# Reading a nanobody interface, edit by edit

The target was a HotDog ACOT-type domain-containing protein, or possibly one domain of it.

Target sequence: MPEQWYEPQLISTHICKTKDVGTHGNLFGGVMLAWLDEAGAALAAQVADTGRVVTRHISDISFTAPSRPGQIIKIYGKVIQIGTTSVKIAIEARRHSVYNGTQKSICQCVMTFVRIDGDGEPVPIAPHVHNKIKKEK

Starting nanobody, numbered sequentially rather than by an antibody scheme: EVQLVESGGGLVQPGGSLRLSCAASGGTFDYLVSGWFRQAPGKEREFVAAILVRSGVAAYADSVKGRFTISADNSKNTAYLQMNSLKPEDTAVYYCAKLSYSYEYDWGQGTLVTVSS

Predicted starting complex, target first:
């Protein structure tokens, strides 16, 4: 849907587990990065109609709040650009309160995914994808 | 049993450089992410840098961007943190952490970095 590509959409939901926090009590950069990458890749694959995407770049990453075991983490994504071989996605992790439904941003980034062929070489995003996006706007 | 061993910490003057290493032993080819964290005296542990091992894409805390570089050498099962232009506020115990594909987290014991004139 065109508006989903311009509005943040929920991609995945996680429960922060004791194992996700490590010995010193912080859900962290490694687990969060893995969650953001998986969510971004899934959205990029869906948008580009291909399972063959790889992460090329992460920019503007900001860790703004901690998370603790038991908290609900929701990952949102928004396509902000489709280039010749790439999809750029703004991604945000939010901590969701089960008590009142409020959310707090805990991590944000911008990720670029590239379509690749079977040999790992960048290939153009299919023209159909570009035309689909223009028509659905 | 996987063990992470950090090395390369020490005392360095402001403006200096150090390179930290984090070697993994005992079945290490399945990591999704390697990362570095630090804890200064009296402060909470904070994120420094992480790298997606497969793609080589890295993320950094704002306080270290442009000065620190994380890398991984999968042939040696080792992650590195190159720390340049060190400041007194970089003084901390630095911890290596790795996330496996089974979503299990391994931590090192830490290596002390002191930046002082």
């Amino acid at each position: 849907m065109p508006e989903q590509w311009y509005e943040p959409q929920l991609i995945s939901t996680h429960i922060c587990k004791t194992k996700d926090v490590g010995t010193h009590g912080n859900l962290f950069g490694g687990v969060m990065l893995a969650w953001l990458d998986e969510a971004g890749a899934a959205l990029a694959a869906q948008v580009a109609d291909t399972g063959r995407v790889v992460t090329r770049h992460i920019s503007d990453i900001s860790f703004t709040a901690p998370s603790r075991p038991g908290q609900i983490i929701k990952i949102y994504g928004k396509v902000i650009q489709i280039g010749t071989t790439s999809v750029k996605i703004a991604i945000e992790a939010r901590r969701h309160s089960v008590y009142n439904g409020t959310q707090k941003s805990i991590c944000q980034c911008v990720m670029t995914f590239v379509r690749i062929d079977g040999d790992g070489e960048p290939v153009p995003i299919a023209p159909h994808v570009h035309n689909k996006i223009k028509k659905e706007k | 049993e996987v063990q992470l061993v950090e090395s390369g910490g020490g005392l360095v003057q402001p403006g200096g450089s150090l390179r930290l290493s984090c070697a993994a032993s005992g079945g290490t080819f399945d990591y999704l992410v390697s990362g570095w964290f630090r804890q200064a005296p009296g402060k909470e542990r904070e994120f420094v840098a992480a790298i997606l091992v497969r793609s080589g894409v890295a993320a950094y805390a704002d306080s270290v961007k442009g000065r620190f570089t994380i890398s991984a050498d999968n042939s040696k099962n080792t992650a590195y943190l190159q720390m340049n232009s060190l400041k007194p506020e970089d003084t901390a115990v630095y911890y290596c952490a790795k996330l496996s594909y089974s979503y299990e987290y391994d931590w090192g014991q830490g290596t002390l970095v002191t930046v002082s004139s």

All structures and binding changes below were computed, and none was observed experimentally.

## Trial 1: position 52

With arginine in place of the binder's Leu52, predicted binding weakened sharply. This CDR2 leucine had rested against the target's Leu33 and Asp37, whereas the variant could not be placed reliably. Although arginine might have paired with the aspartate, a long, charged side chain probably fitted poorly beside the nonpolar Leu33. The starting sequence remained the working design.

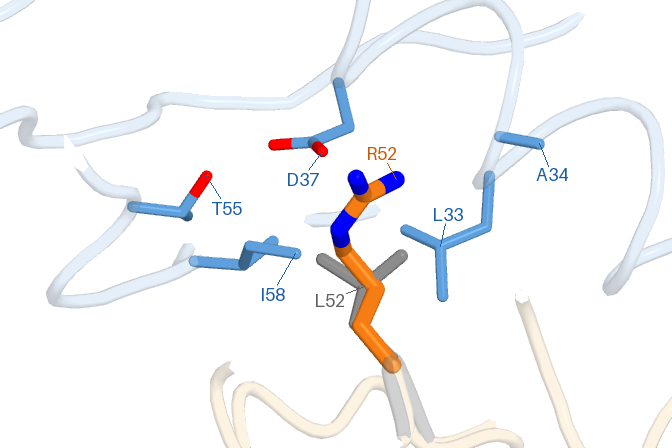
Arginine (orange) in place of Leu52 (gray), overlaid on the earlier pose near target Leu33 and Asp37 (blue). Each close-up shows one of several predicted models, with close polar atoms joined by dashes; the discussion ignores those that don't recur across predictions.

## Trial 2: positions 51, 99 and 105

Methionine in place of each of the binder's Ile51, Leu99 and Tyr105 likely left binding about as tight as in the working design. Position 51 still only grazed the target's Leu33. In CDR3, Met99 kept the leucine's contact with target Val31 and added Phe28, while Met105 traded Val31 for Phe28. Flexible, nonpolar side chains apparently suited this greasy patch without improving the fit, and the edits were not kept.

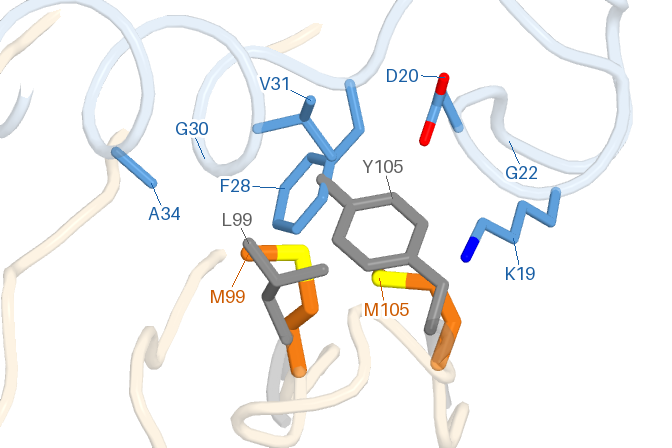
Methionine in place of Leu99 and Tyr105, near target Phe28 and Val31.

## Trial 3: positions 52 and 99

Calculations indicated that glutamine in place of the binder's Leu52, with methionine in place of Leu99, strongly disfavored complex formation. The leucines had covered the target's Leu33, Asp37 and Val31, and no dependable pose emerged without them. Since Met99 had been tolerated in trial 2, suspicion fell on the polar glutamine, though it was not tested alone. Both leucines stayed.

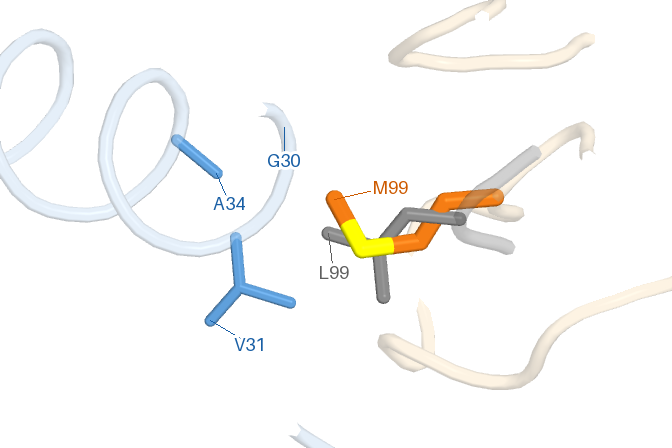
Methionine in place of Leu99, near target Gly30, Val31 and Ala34.

## Trial 4: positions 50 and 99

For predicted binding, proline in place of the binder's Ala50, with arginine in place of Leu99, was very harmful. Ala50 had brushed the target's Leu33 and Leu99 had leaned on Val31, but the variant's position was uncertain. Proline may have distorted the strand entering CDR2, or arginine may have put charge against a nonpolar surface. Neither was retained.

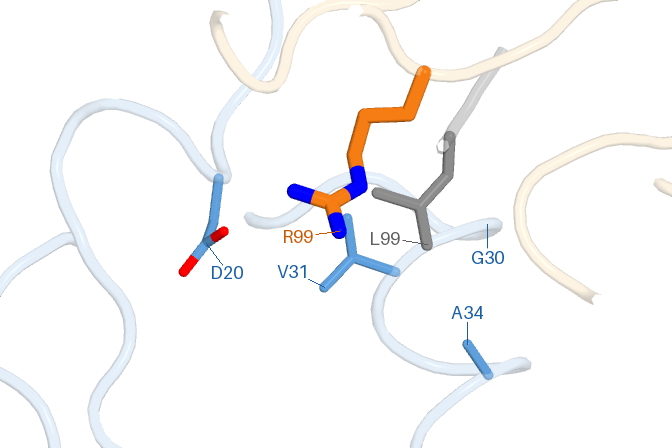
Arginine in place of Leu99, near target Asp20, Gly30, Val31 and Ala34.

## Trial 5: positions 55 and 99

This variant carried histidine in place of the binder's Ser55 and methionine in place of Leu99; predicted affinity decreased relative to the working design. The serine had just reached the target's Thr55, and the leucine had met Val31. No trustworthy new contacts were available. Given the earlier tolerance of Met99, histidine in the CDR2 turn seemed the likelier cause, and the pair was dropped.

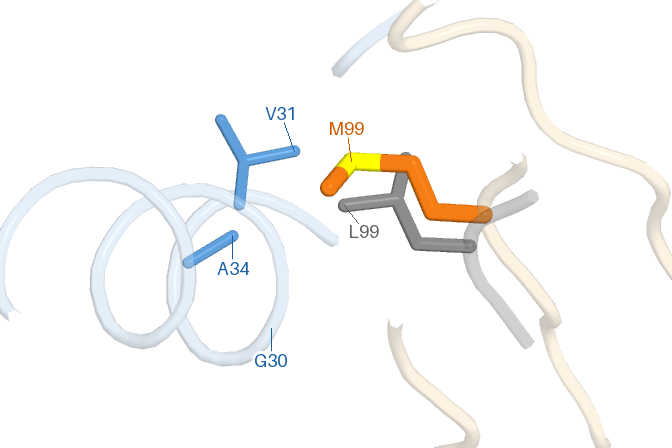
Methionine in place of Leu99, beside target Gly30, Val31 and Ala34.

## Trial 6: positions 58 and 59

With proline in place of both Ala58 and Ala59 of the binder, modelled binding weakened greatly. The alanines had lain near the target's Ile58 and against Ile61, respectively, and the variant found no convincing pose. Proline restricts the backbone and lacks an amide hydrogen, so consecutive prolines plausibly disrupted this stretch of CDR2. The alanines remained.

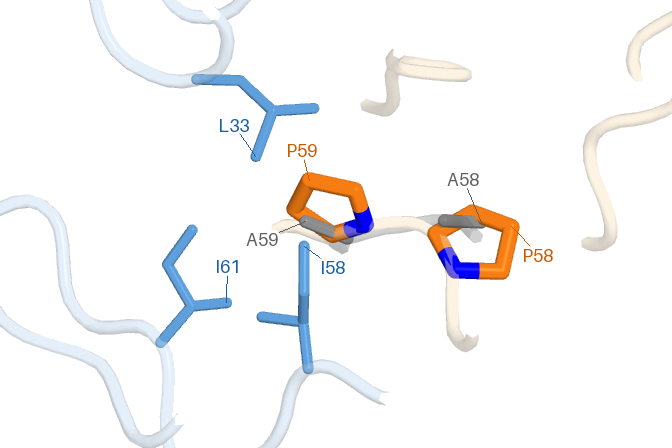
Proline in place of Ala58 and Ala59, overlaid on the earlier pose near target Ile58 and Ile61.

## Trial 7: position 52

Proline in place of the binder's Leu52 likely made a much looser binder than the working design. No reliable arrangement replaced the leucine's packing on target Leu33 and Asp37. Proline is nonpolar but short and rigid, so together with the arginine and glutamine variants, this suggested a need for leucine's reach as well as its hydrophobicity. Leu52 was kept.

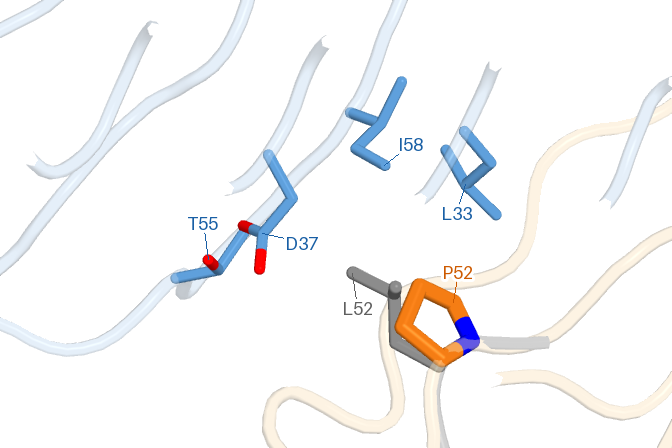
Proline in place of Leu52, overlaid on the earlier pose near target Leu33, Asp37, Thr55 and Ile58.

## Trial 8: positions 55, 103 and 105

Calculations indicated that glycine in place of the binder's Ser55, leucine in place of Tyr103 and phenylalanine in place of Tyr105 together strongly disfavored complex formation. Tyr103 had packed against the target's Trp35, hydrogen-bonded to Glu38 and made a backbone hydrogen bond with Lys19. Tyr105 had covered target Val31, while Ser55 contributed little contact. With no credible pose, the loss could not be assigned to any one edit, and all were discarded.

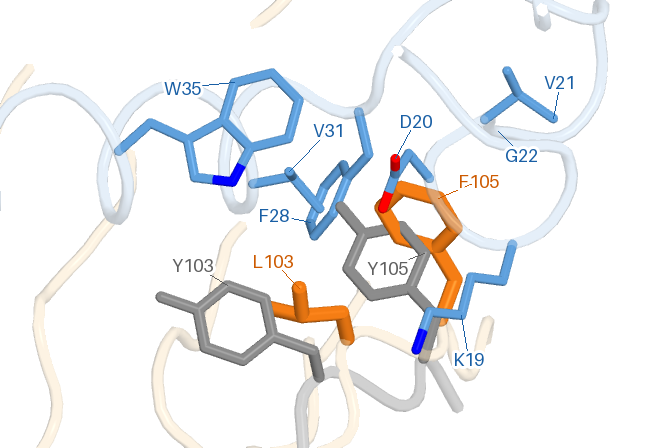
Leucine in place of Tyr103 and phenylalanine in place of Tyr105, near target Lys19, Phe28, Val31 and Trp35.

## Trial 9: position 103

For predicted binding, lysine in place of the binder's Tyr103 was harmful. The tyrosine had engaged the target's Lys19, Trp35 and Glu38, while the variant's placement was unresolved. Lysine could in principle pair with Glu38, but its charge may have been unwelcome near Lys19 and the nonpolar face of Trp35. The working design was unchanged.

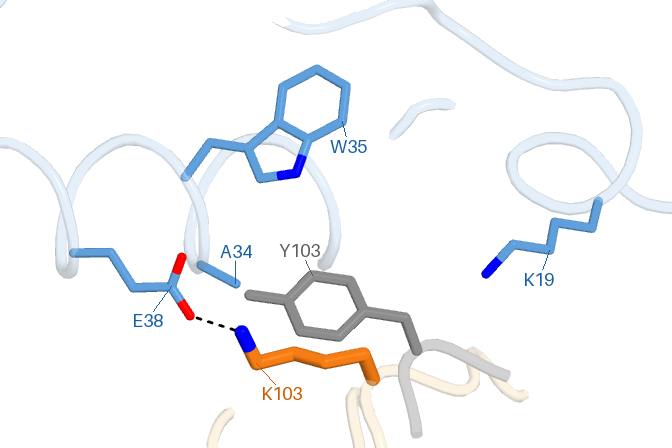
Lysine in place of Tyr103, near target Lys19, Trp35 and Glu38.

## Trial 10: positions 54, 99 and 102

This variant had threonine in place of the binder's Arg54, lysine in place of Leu99 and tyrosine in place of Ser102; predicted affinity fell far below that of the working design. Arg54 had made no lasting contact, and Ser102 had only skimmed the target's Lys19. The variant lacked a reliable pose. As in trial 4, a charge replaced the leucine against target Val31, a plausible but unisolated cause. Nothing was carried forward.

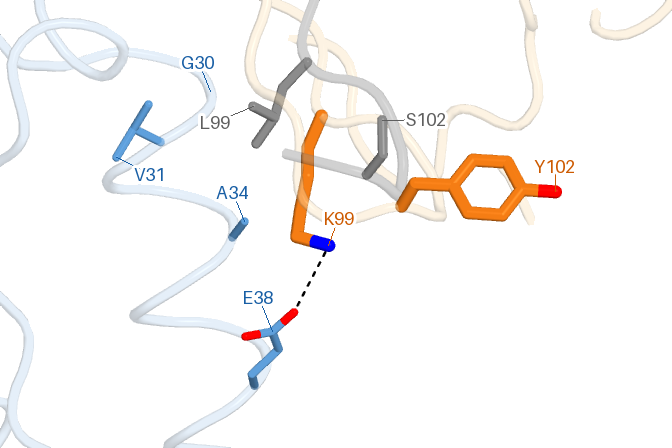
Lysine in place of Leu99 and tyrosine in place of Ser102, near target Val31, Ala34 and Glu38.

## Trial 11: position 58

With phenylalanine in place of the binder's Ala58, predicted binding weakened. The alanine had made only glancing contact with the target's Ile58, and the variant could not be positioned with confidence. These contacts did not explain the loss. Ala58 stayed.

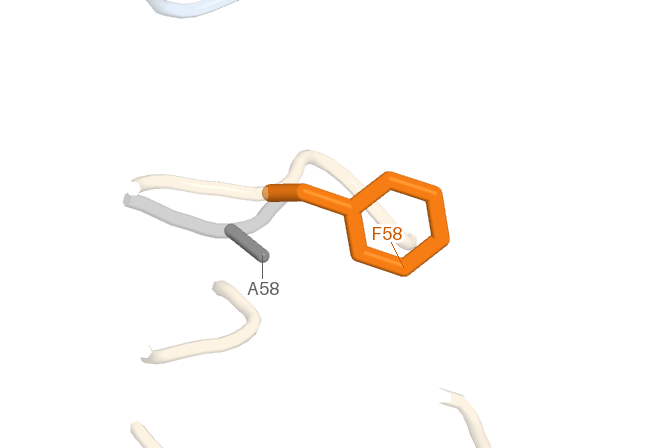
Phenylalanine in place of Ala58, with no target residue close enough to be drawn.

## Trial 12: positions 57, 103 and 105

Aspartate in place of the binder's Val57, isoleucine in place of Tyr103 and aspartate in place of Tyr105 likely made a far looser binder. Val57 had lain along the target's strand from Thr55 to Ile58, Tyr103 against Trp35, and Tyr105 against Val31. No convincing pose survived. Burying carboxylates costs favorable interactions with water, which may have contributed, but the edits were not separated and none was kept.

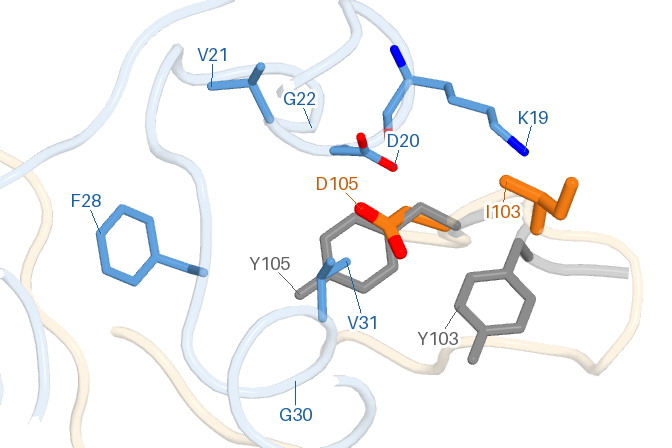
Isoleucine in place of Tyr103 and aspartate in place of Tyr105, overlaid on the earlier pose near target Lys19, Phe28 and Val31.

## Trial 13: positions 33, 55 and 99

Calculations indicated that glutamine in place of the binder's Val33, isoleucine in place of Ser55 and phenylalanine in place of Leu99 strongly disfavored complex formation. Val33 and Leu99 had sat against the target's helical Gly30 and Val31, with Ser55 near its Thr55. The new contacts were indeterminate. A polar amide or a rigid ring may have fitted the helix poorly, though isoleucine could also have mattered. The set was dropped.

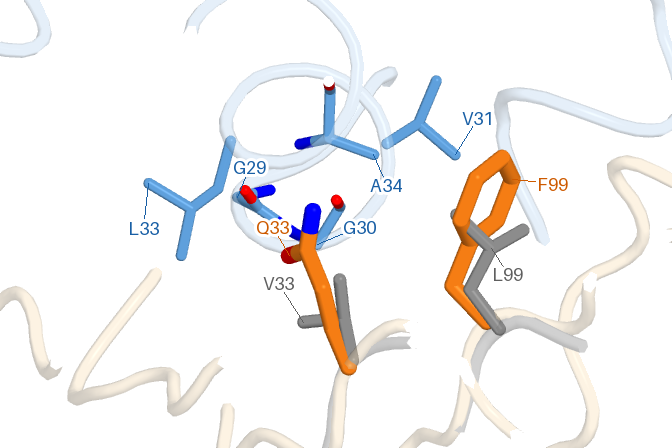
Glutamine in place of Val33 and phenylalanine in place of Leu99, overlaid on the earlier pose near target Gly30, Val31 and Ala34.

## Trial 14: position 32

For predicted binding, tyrosine in place of the binder's Leu32 was highly beneficial. This CDR1 leucine had made no steady contact. Tyrosine packed against the target's Ala34, Asp37 and Glu38 and hydrogen-bonded to Asp37 and the backbone of Ala34. The binder's Tyr103 also gained packing on Glu38. A ring tipped with a hydroxyl evidently suited this part of the helix, where nonpolar surface met acidic side chains. The variant became the working design.

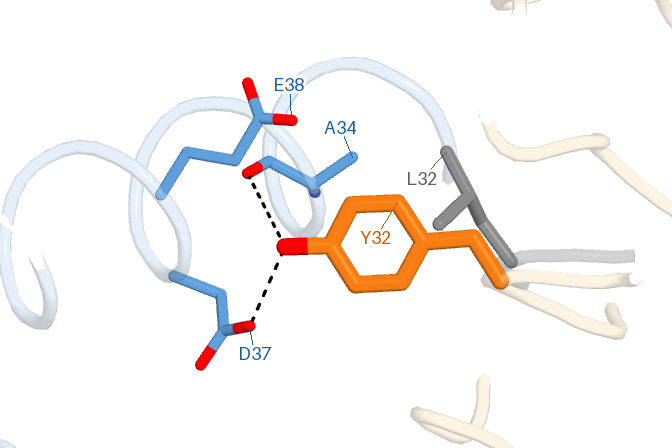
Tyrosine in place of Leu32, near target Ala34, Asp37 and Glu38.

## Trial 15: positions 55, 99 and 103

This variant carried glutamine in place of the binder's Ser55, lysine in place of Leu99 and phenylalanine in place of Tyr103; predicted affinity dropped steeply relative to the new working design. Ser55 had by now settled against the target's Thr55, Leu99 still met Val31, and Tyr103 hydrogen-bonded to Glu38. The variant gave no dependable pose. Phenylalanine lacked the hydroxyl for that bond, and charge at position 99 again accompanied a large loss, but neither cause was isolated. The edits were discarded.

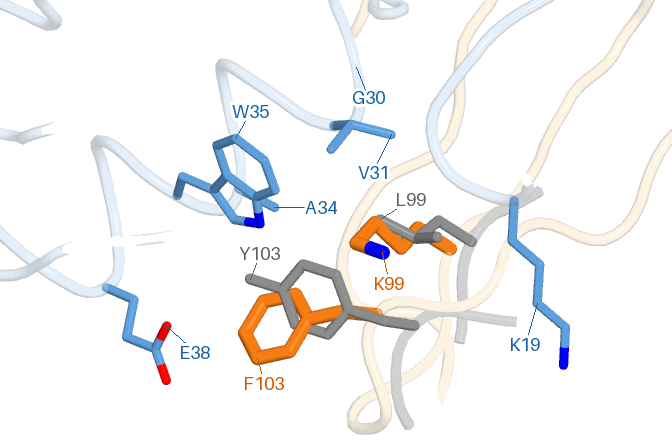
Lysine in place of Leu99 and phenylalanine in place of Tyr103, near target Val31, Trp35 and Glu38.

## Trial 16: positions 32, 58 and 102

With glutamine in place of the binder's Tyr32, glycine in place of Ala58 and tyrosine in place of Ser102, modelled binding weakened greatly. Gln32 still touched the target's Ala34 but lost the tyrosine's hydrogen bonds and its packing on Asp37 and Glu38. Positions 58 and 102 continued merely to brush target Ile58 and Lys19. Alongside trial 14, this pointed to losing Tyr32 as the probable main cause. The working design stood.

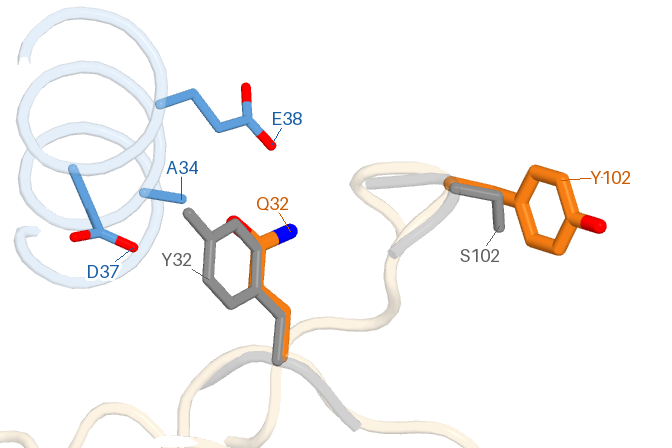
Glutamine in place of Tyr32 and tyrosine in place of Ser102, near target Ala34, Asp37 and Glu38.

## Trial 17: positions 33, 97 and 103

Isoleucine in place of the binder's Val33, tryptophan in place of Ala97 and leucine in place of Tyr103 likely made a tighter binder. Position 33 moved from the target's Gly30 and Ala34 to Leu33 and Ala34. Trp97 covered target Gly29 and Gly30, which the alanine had not reached; glycines leave room for a broad ring against the backbone. Leu103 gave up the tyrosine's hydrogen bonds and made only light contacts.

Elsewhere, the binder's Phe47 gained target Ile61, Leu52 shifted from Leu33 and Asp37 to Ile58, and Tyr32 lost Glu38. Binder Asp62 also approached the like-charged target Asp60. The new packing apparently outweighed the costs, although no single edit could be credited. All three entered the working design.

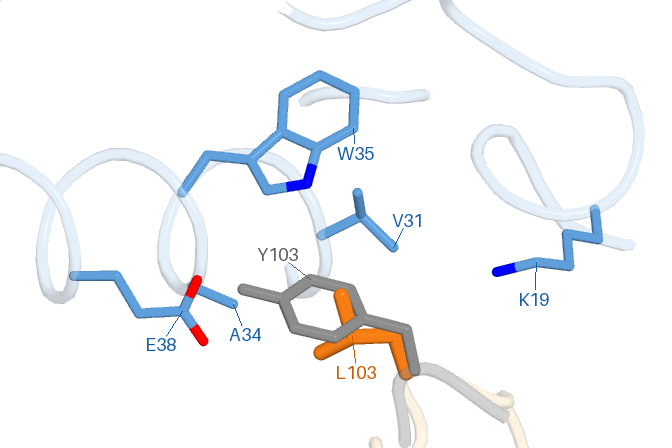
Leucine in place of Tyr103, near target Lys19, Val31, Ala34 and Trp35.

## Trial 18: positions 100 and 105

Calculations indicated that aspartate in place of the binder's Ser100, with threonine in place of Tyr105, favored complex formation. Neither residue at position 100 made steady contact. Tyr105 had packed on the target's Gly30 and Val31 and hydrogen-bonded to their backbone, whereas threonine only grazed Val31. These local changes did not explain the gain, though binder Asp62 no longer sat close to target Asp60, perhaps easing repulsion. Both edits were kept.

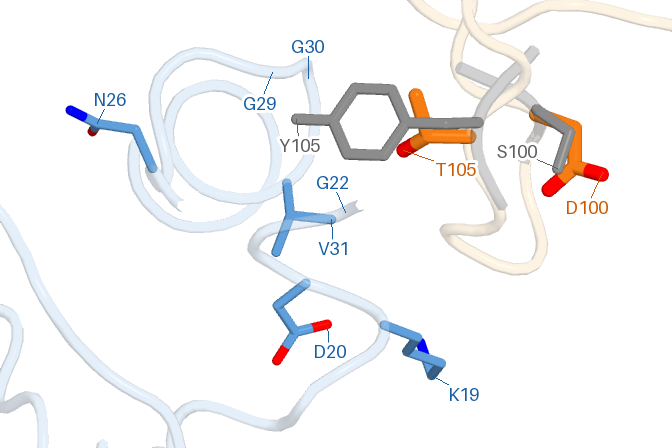
Aspartate in place of Ser100 and threonine in place of Tyr105, near target Lys19, Gly30 and Val31.

## What the predictions favor

The design from trial 18 was the best overall, with a confidently modelled interface and far better predicted binding than the start. It carried Tyr32, Ile33, Trp97, Asp100, Leu103 and Thr105.

Final sequence: EVQLVESGGGLVQPGGSLRLSCAASGGTFDYYISGWFRQAPGKEREFVAAILVRSGVAAYADSVKGRFTISADNSKNTAYLQMNSLKPEDTAVYYCWKLDYSLETDWGQGTLVTVSS

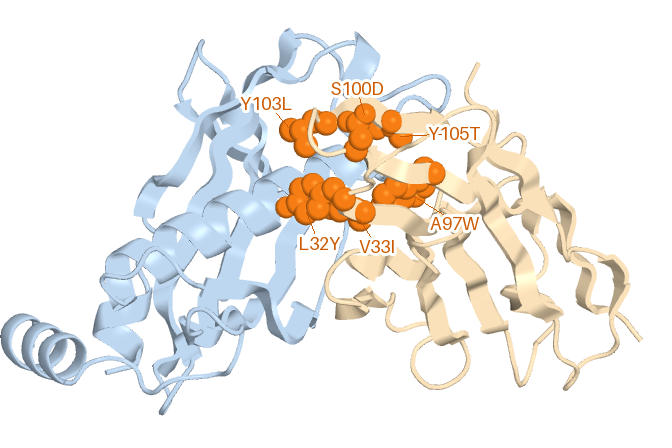
The final complex, with the target pale blue, the binder pale orange and side chains that differ from the start as orange spheres.

The predictions favored close coverage of the target's surface from Gly29 to Asp37. The clearest preference was for tyrosine at binder position 32, packing on target Ala34 and hydrogen-bonding to Asp37. Nonpolar side chains completed the cover: Ile33 on target Leu33 and Ala34, Trp97 on Gly29 and Gly30, and Leu99 on Gly30 and Val31.

A second, largely nonpolar patch set the binder's Leu52, Val57 and Ala59 against the target's strand from Thr55 to Ile58, with binder Phe47 on target Ile61 and Phe63. The unedited framework residues Phe37, Arg45, Tyr95 and Trp107 gathered around target His24, and binder Glu104 formed a salt bridge with target Lys19. Binder positions 103 and 105 could do without tyrosine, at least alongside the accompanying edits.

The predictions argued against arginine or proline at binder position 52, lysine at 103 and phenylalanine at 58. Less directly, because the edits came in groups, they also discouraged charge at 57 or 99, glutamine at 32, 33 or 52, replacement of Ser55, and other prolines in CDR2.